The target was an Rrf2 family transcriptional regulator from Eubacteriales: MKISAKGKYGLAAMIFIAQQPADECITVLRISETLDISKIYLEQVFALLKKAELVISIKGSSGGYRLSKQSKEITAFDILNAVDVSLFETTDKNISDKASYISKALDEILWKEFDNTIVKYFTGITLYELADASSKNQAGKEIMYYI

The starting design was an 82-residue minibinder: SAEEFDRRVRRALEEFIAKAAAGEQTQKDFNDAAQISLLVRESPPDAFSDAVKEAFRRALEVELRLVASGQASSPTVRELVQ

Modelled complex:
């Protein structure tokens, strides 16, 4: 399983926003410059995040964003499911009509449990945890810079 | 709108191609183009017009040539060729 660029950029953008004061609106341009991600690419990412109601846009040509709810209420699954839909899509794994008993056994024992485990894993990781870890790493880097 | 975004994507890729042909592309120009190319490749077949798909093919050729000649480097281009 490989997380797409949309998934990676969606996670990175949301972590960056969650690291900022909760009342601050963050522009796509600032995110683009800070993370070195194409502004055009980020515009698509934020369209998906807004559609999933994970961010709220501020009206006007400047286009600022903030989280729609607390970072403790947003999971890695929520973000990835919003921007990288194919990551969690169930693939039709039917082998043939004659082999339906094999396909059913695979689905019940192997694929369903695998899919459930993956969803459970990402749902168990909050944006708050990710942002907190990022802030701690950032603080460690700054200390090292001044030494 | 979807039509406006399609035109913006096409224009961005074509402007990169033109800059690269003139030898004027910056590292930022290359990085932006590589990420836009990745966006197009990751999208469903019907998400973008034929004009964008053609611009993508042309831009990818330029991106790969620049990497192969040592004029540019990007993790994004490595992902594009996988």
């Amino acid at each position: 399983m490989k997380i797409s660029a949309k998934g990676k950029y969606g996670l990175a953008a949301m972590i960056f926003i969650a690291q900022q004061p909760a009342d601050e609106c963050i522009t796509v341009l600032r995110i683009s410059e800070t993370l070195d991600i194409s502004k055009i690419y980020l515009e698509q990412v934020f369209a998906l995040l807004k559609k999933a109601e994970l961010v709220i846009s501020i009206k006007g040509s400047s286009g600022g964003y903030r989280l729609s709810k607390q970072s403790k209420e947003i999971t890695a699954f929520d973000i990835l499911n919003a921007v990288d839909v194919s990551l969690f899509e169930t693939t039709d794994k039917n082998i043939s009509d004659k082999a339906s008993y094999i396909s059913k056994a695979l689905d019940e024992i192997l694929w369903k449990e695998f899919d459930n485990t993956i969803v459970k894993y990402f749902t168990g990781i909050t944006l708050y945890e990710l942002a907190d870890a990022s802030s701690k790493n950032q603080a460690g880097k700054e200390i090292m810079y001044y030494i | 709108s979807a039509e406006e975004f399609d035109r913006r994507v096409r224009r961005a890729l074509e402007e990169f191609i033109a800059k690269a042909a003139a030898g004027e592309q910056t590292q930022k120009d290359f990085n932006d183009a590589a990420q836009i190319s990745l966006l197009v490749r990751e999208s469903p077949p019907d998400a973008f017009s034929d004009a964008v798909k053609e611009a993508f093919r042309r831009a990818l050729e330029v991106e790969l040539r620049l990497v192969a000649s040592g004029q540019a480097s990007s993790p994004t281009v490595r992902e594009l060729v996988q």

The site comprised two helical patches on the target, Ala5 to Tyr9 and Ile40 to Gln44, with the loop residues Lys2, Ser4 and Asp36 to Ser38. The binder faced it mainly with helices 1 and 2, and its C-terminal end reached the target's Lys2 and Lys8. Nothing here was measured: every structure and outcome came from a prediction model.

The first variant combined V9F, A12N and L38M. The binder's Val9 and Ala12 grazed the target's Ile40, while Leu38 rested on the target's Ala5. Together the edits were predicted to disfavor binding. No reliable pose emerged, so the cost could not be traced to any one of them.

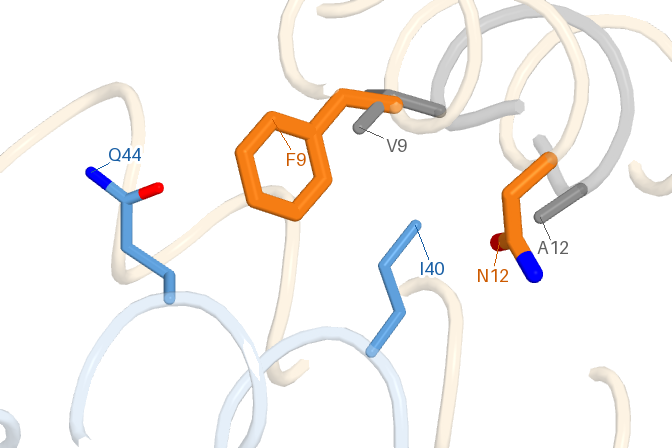
V9F and A12N near the target's Ile40 and Gln44, with old side chains in gray, new ones in orange and target residues in blue. Each close-up shows one of several predicted models, with close polar atoms joined by dashes; only those that persist from model to model count as bonds in the text.

R8Y replaced an arginine in helix 1 that formed a salt bridge with the target's Glu43 but lay near the like-charged Lys39. By the model's reckoning, this was a weaker binder than the starting design. Its placement was uncertain, but tyrosine cannot form the salt bridge, which probably mattered more than relieving the repulsion.

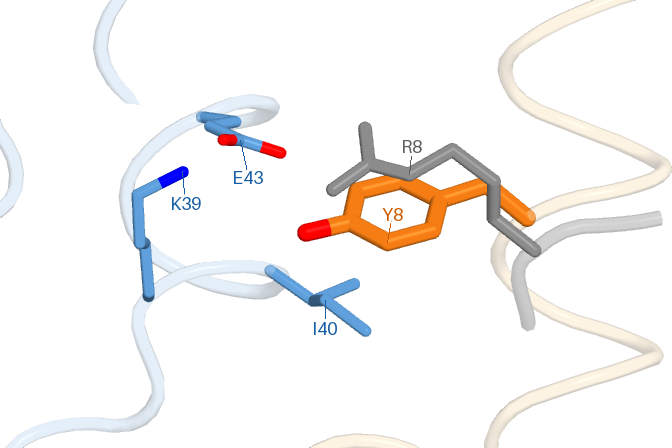
R8Y with the target's Lys39, Ile40 and Glu43.

D32L and E42P both fell in helix 2. Asp32 brushed the target's Ser38; Glu42 lay against the target's Ala5 and hydrogen-bonded to its backbone and to Tyr41. The pair seemed, in the model, to strongly disfavor complex formation. There was no dependable pose. Proline, which disrupts helices, was a plausible culprit, though it was not tested alone.

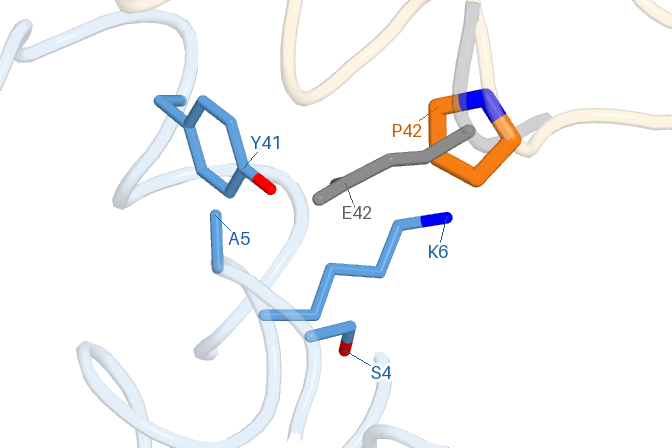
E42P, laid onto the earlier pose, with the target's Ser4, Ala5, Lys6 and Tyr41.

V9I, D32N and E79I changed the light contacts with the target's Ile40 and Ser38, along with the binder's salt bridge from Glu79 to the target's Lys8. The set was computed to disfavor binding. Ile9 packed against Ile40 and Asn32 hydrogen-bonded to Ser38, but Ile79 held no lasting contact. The lost charge pair may have outweighed both gains.

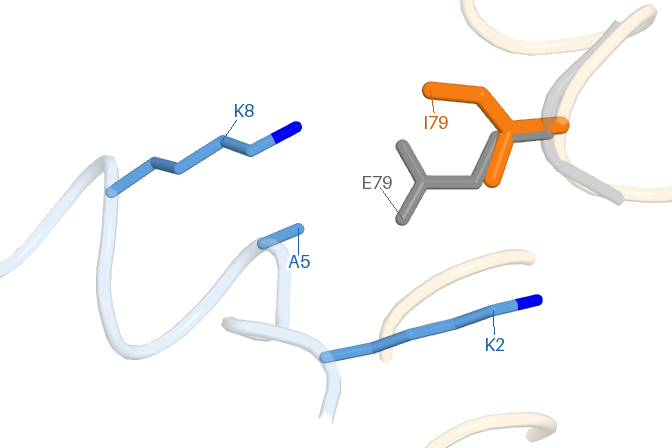
E79I with the target's Lys2, Ala5 and Lys8.

E42D shortened the acid that reached the target's Ala5 and Tyr41. The model rated this variant about as good a binder as the starting design, which was retained. Asp42 only skimmed the target's Lys6, so the glutamate's hydrogen bonds were apparently dispensable, at least with an acid still in place.

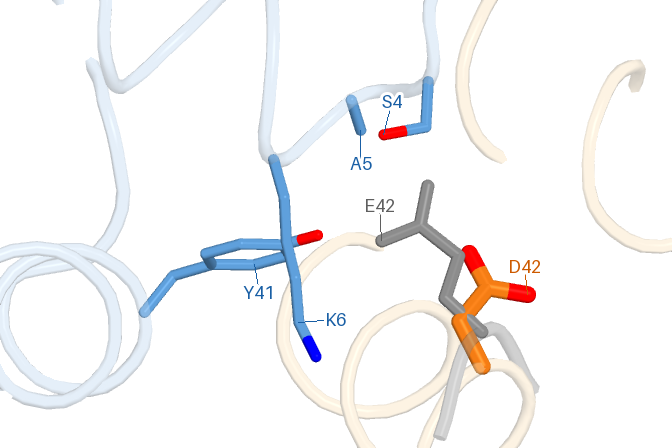
E42D with the target's Ser4, Ala5, Lys6 and Tyr41.

L39E and E42F altered the leucine lying against the target's Tyr41 and Gln44, and the same glutamate a helical turn away. Relative to the starting design, they were predicted to disfavor complex formation severely. The model could not settle on a pose. Putting a charge at a nonpolar contact was likely costly, although the phenylalanine may have contributed.

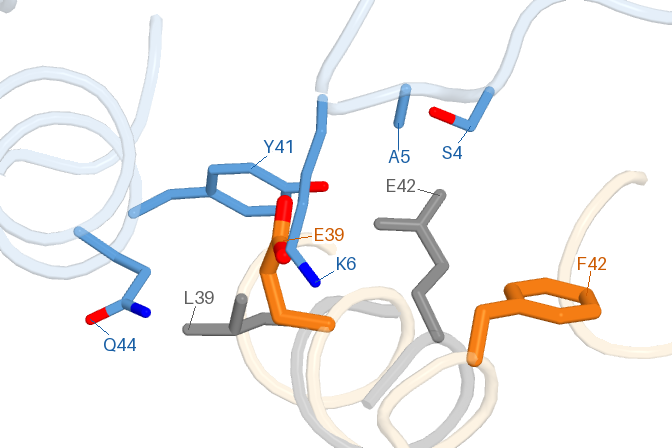
L39E and E42F, laid onto the earlier pose, with the target's Ser4, Ala5, Lys6, Tyr41 and Gln44.

R8K exchanged one base for another at the position between the target's Glu43 and Lys39. This edit was predicted to favor binding, and the variant became the working design. The binder's Lys8 kept the salt bridge, packed against the target's Ile40 and was no longer close to Lys39; the binder's Asp32 also settled against the target's Ser38. The slimmer side chain seemed to supply the useful charge with less repulsion.

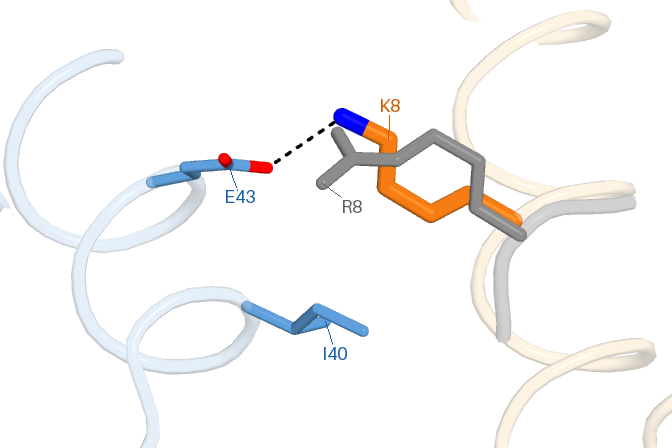
R8K with the target's Ile40 and Glu43.

E42G removed the side chain that met the target's Ala5 and Tyr41. The model judged the variant a weaker binder than the working design. Gly42 barely reached the target's Lys6, and the binder's Gln82 lost its hydrogen bond to the target's Lys2. Since aspartate had given up the same local contacts without penalty, the likelier causes were the missing charge or a more flexible helix.

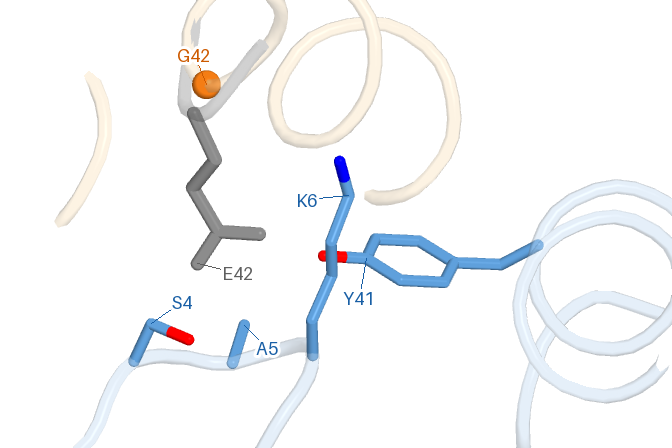
E42G with the target's Ser4, Ala5, Lys6 and Tyr41.

S43F changed a loop serine just past helix 2 that grazed the target's Lys6. Relative to the working design, it appeared to disfavor the modelled complex. Phe43 packed against the target's Gln44, and the binder's Glu42 against Lys6. These added contacts did not explain the decline.

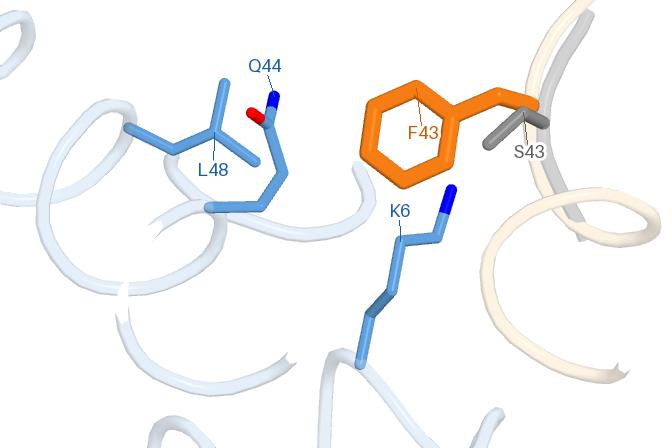
S43F with the target's Lys6, Gln44 and Leu48.

F5Y, Q25F and R41K came together. The binder's Phe5 lay against the target's Ile40 and Gln44, whereas its Gln25 and Arg41 had no persistent target contact. The combination was predicted to favor binding, and all three edits were carried forward. Tyr5 preserved the ring packing and added a hydrogen bond to the backbone of Ile40, while the other two still made no steady contact. The hydroxyl was the most visible explanation, but no variant isolated it.

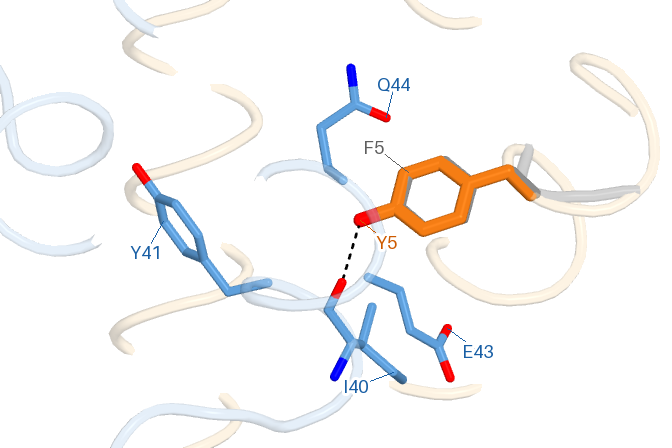
F5Y with the target's Ile40, Tyr41, Glu43 and Gln44.

I36F and E79Q replaced the binder's Ile36, which packed against the target's Ile40, and the acid paired with the target's Lys8. By the model's reckoning, this was a much weaker binder than the working design. No trustworthy pose resulted. Crowding by the ring, loss of the salt bridge, or both could have been responsible.

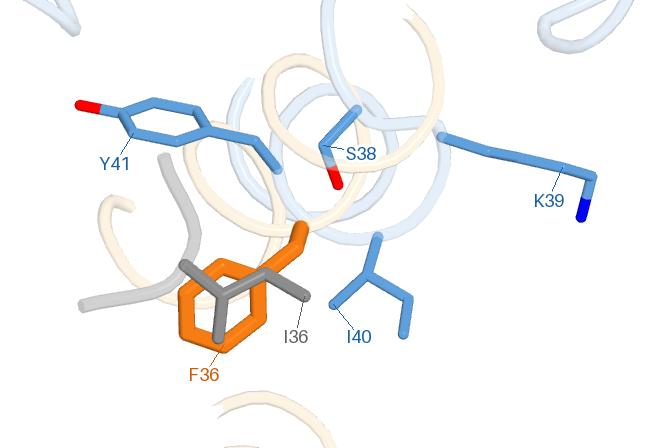
I36F, laid onto the earlier pose, with the target's Ser38, Lys39, Ile40 and Tyr41.

Q35N shortened a glutamine in helix 2 that hydrogen-bonded to the target's backbone at Asp36 and Ser38 and packed against Ile37 and Ser38. The edit was computed to disfavor complex formation sharply. Asn35 made hydrogen bonds to the target's Tyr9 and Ser38 and lay against Ser38 and Tyr41, but it no longer reached Asp36 or Ile37. Glutamine's extra methylene was probably needed to span that loop.

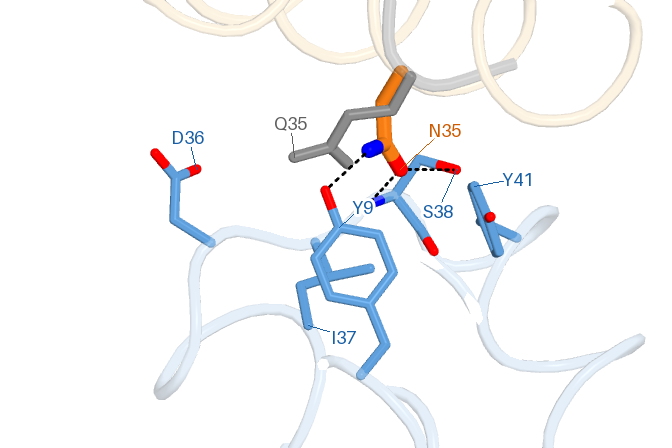
Q35N with the target's Tyr9, Asp36, Ile37, Ser38 and Tyr41.

I36M, on its own, changed the branched side chain resting on the target's Ile40. It was predicted to strongly disfavor binding. Met36 touched both Ile40 and Tyr41, while the binder's Leu39 and Glu42 picked up the target's Lys6 and Ser4, respectively. The contacts alone gave no reason for the loss; perhaps compact isoleucine fitted here better than a longer, more flexible chain.

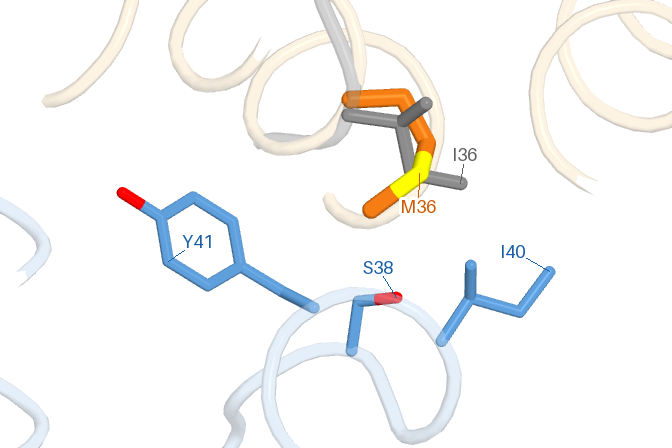
I36M with the target's Ser38, Ile40 and Tyr41.

E63I and V67D lay in helix 3, where neither original residue had a steady target contact. The model rated the variant a stronger binder than the working design, and both edits were kept. The new residues did not engage the target either, so any benefit was presumably indirect, through the binder's own fold.

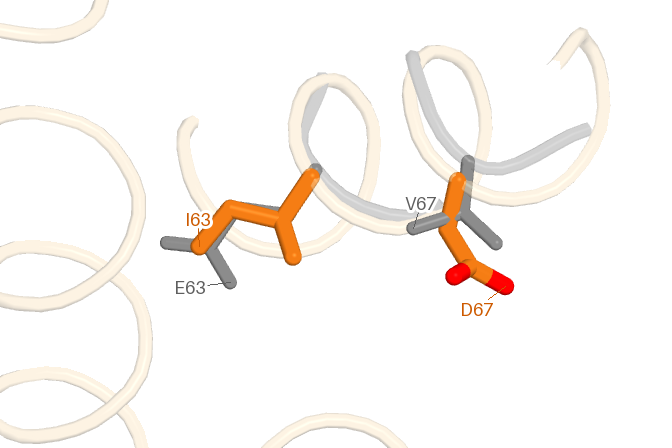
E63I and V67D, with no target residue near enough to be drawn.

L39A trimmed the leucine that bridged the target's Tyr41 and Gln44. Relative to the working design, it seemed to greatly disfavor the predicted complex. Ala39 retained only Tyr41. A few contacts appeared elsewhere, but the binder's Lys8, Gln35 and Glu42 lost, respectively, their packing on the target's Ile40, hydrogen bond to Asp36 and packing on Ala5. Leucine's bulk probably set the seating of the wider interface.

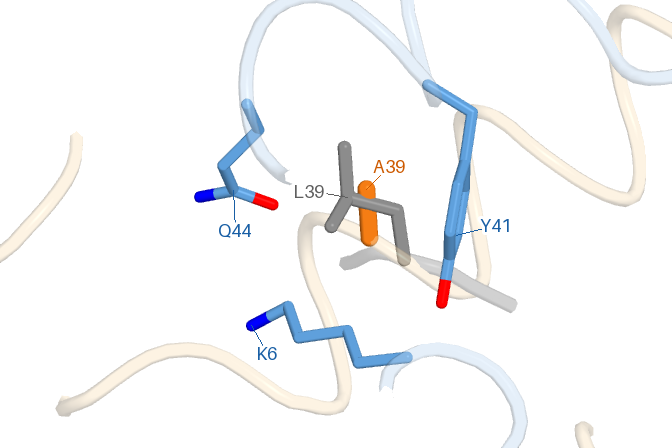
L39A with the target's Lys6, Tyr41 and Gln44.

L39F and E42D enlarged that same leucine and shortened the glutamate contacting the target's Ala5 and Tyr41. The pair was predicted to disfavor binding heavily. Phe39 packed against the target's Lys6, Tyr41 and Gln44, Asp42 grazed Lys6, and the binder's Lys8 came off the target's Ile40. E42D alone had been neutral in the starting design, so suspicion fell on an oversized ring.

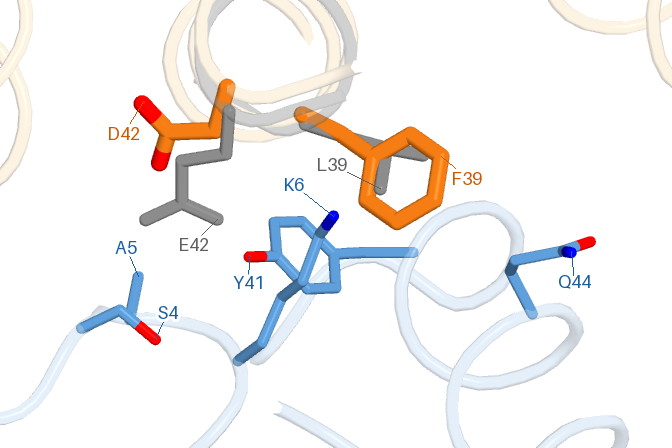
L39F and E42D with the target's Ser4, Ala5, Lys6, Tyr41 and Gln44.

N31Y, D32N and Q35N lined the part of helix 2 facing the target's loop. Asn31 brushed the target's Asp36, Asp32 lay against Ser38, and Gln35 now hydrogen-bonded to the target's Tyr9 as well as to the loop. The model reckoned this a far weaker binder than the working design. Tyr31 packed against Asp36, but Asn32 only skimmed Ser38, and Asn35 again missed Asp36 and Ile37. Given its earlier effect alone, Q35N could have accounted for the drop.

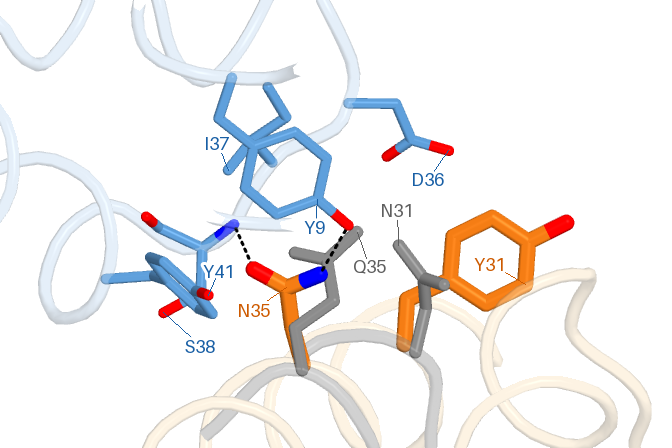
Q35N and N31Y with the target's Tyr9, Asp36, Ile37, Ser38 and Tyr41.

Q35Y, L38Y and Q82W put aromatic rings in place of the loop-binding glutamine, the leucine on the target's Ala5 and the terminal glutamine bonded to the target's Lys2. In the model, they strongly disfavored complex formation. No credible pose was found. Added bulk and lost amide hydrogen bonds were both possible causes.

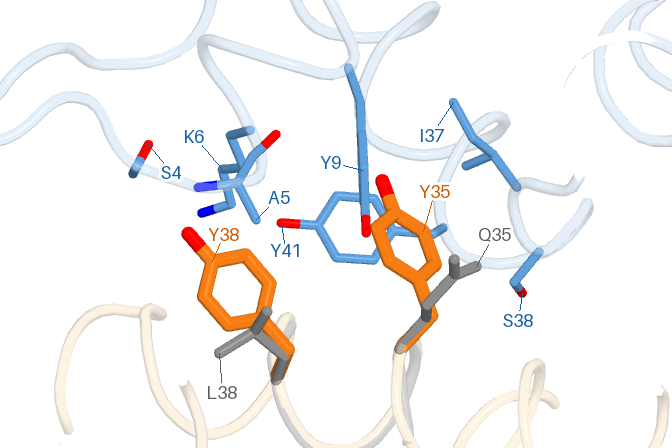
Q35Y and L38Y, laid onto the earlier pose, with the target's Ser4, Ala5, Lys6, Tyr9, Ile37, Ser38 and Tyr41.

A12T and L39F enlarged the alanine grazing the target's Ile40 and the leucine against its Tyr41 and Gln44. These edits were predicted to disfavor binding by a wide margin. Thr12 packed against Ile40, Phe39 again added the target's Lys6, and the binder's Ile36 gained Tyr41, but Gln35 lost its hold on the target's Asp36 and Ile37. Although never tested alone, Phe39 had twice accompanied losses elsewhere, suggesting that it shifted the binder.

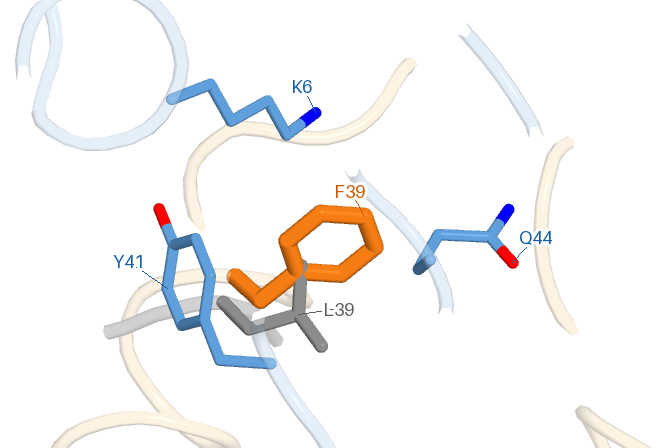
L39F with the target's Lys6, Tyr41 and Gln44.

The best design overall carried F5Y, R8K, Q25F, R41K, E63I and V67D. It was predicted to bind far better than the start, with a confidently modelled interface.

Its sequence was: SAEEYDRKVRRALEEFIAKAAAGEFTQKDFNDAAQISLLVKESPPDAFSDAVKEAFRRALEVILRLDASGQASSPTVRELVQ

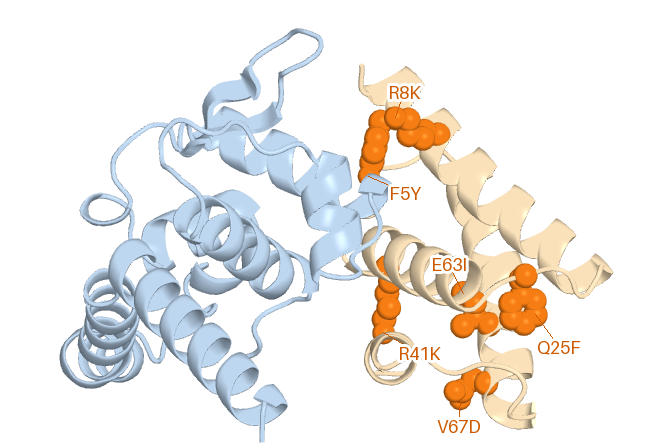
The final complex, with the target in pale blue, the binder in pale orange and side chains that differ from the start as orange spheres.

Against this target, the predictions favored a closely fitted helix 2: Gln35 long enough to hydrogen-bond along the target's Asp36 to Ser38 loop, Ile36 on the target's Ile40, and a medium-sized aliphatic Leu39 against its Tyr41 and Gln44. On helix 1 they favored lysine at position 8, paired with the target's Glu43, and, less certainly, tyrosine at position 5, bonded to the backbone of Ile40. Position 42 accepted either acid. The binder's Asp32, Leu38, Glu79 and Gln82 completed the interface, though none was tested alone.

The predictions argued against shortening Gln35, lengthening Ile36, resizing Leu39, removing the positive charge at binder position 8, and placing glycine at 42 or phenylalanine at 43. Extra contacts repeatedly came with weaker predicted binding, so preserving the fit of the central side chains appeared to matter more than touching more of the target.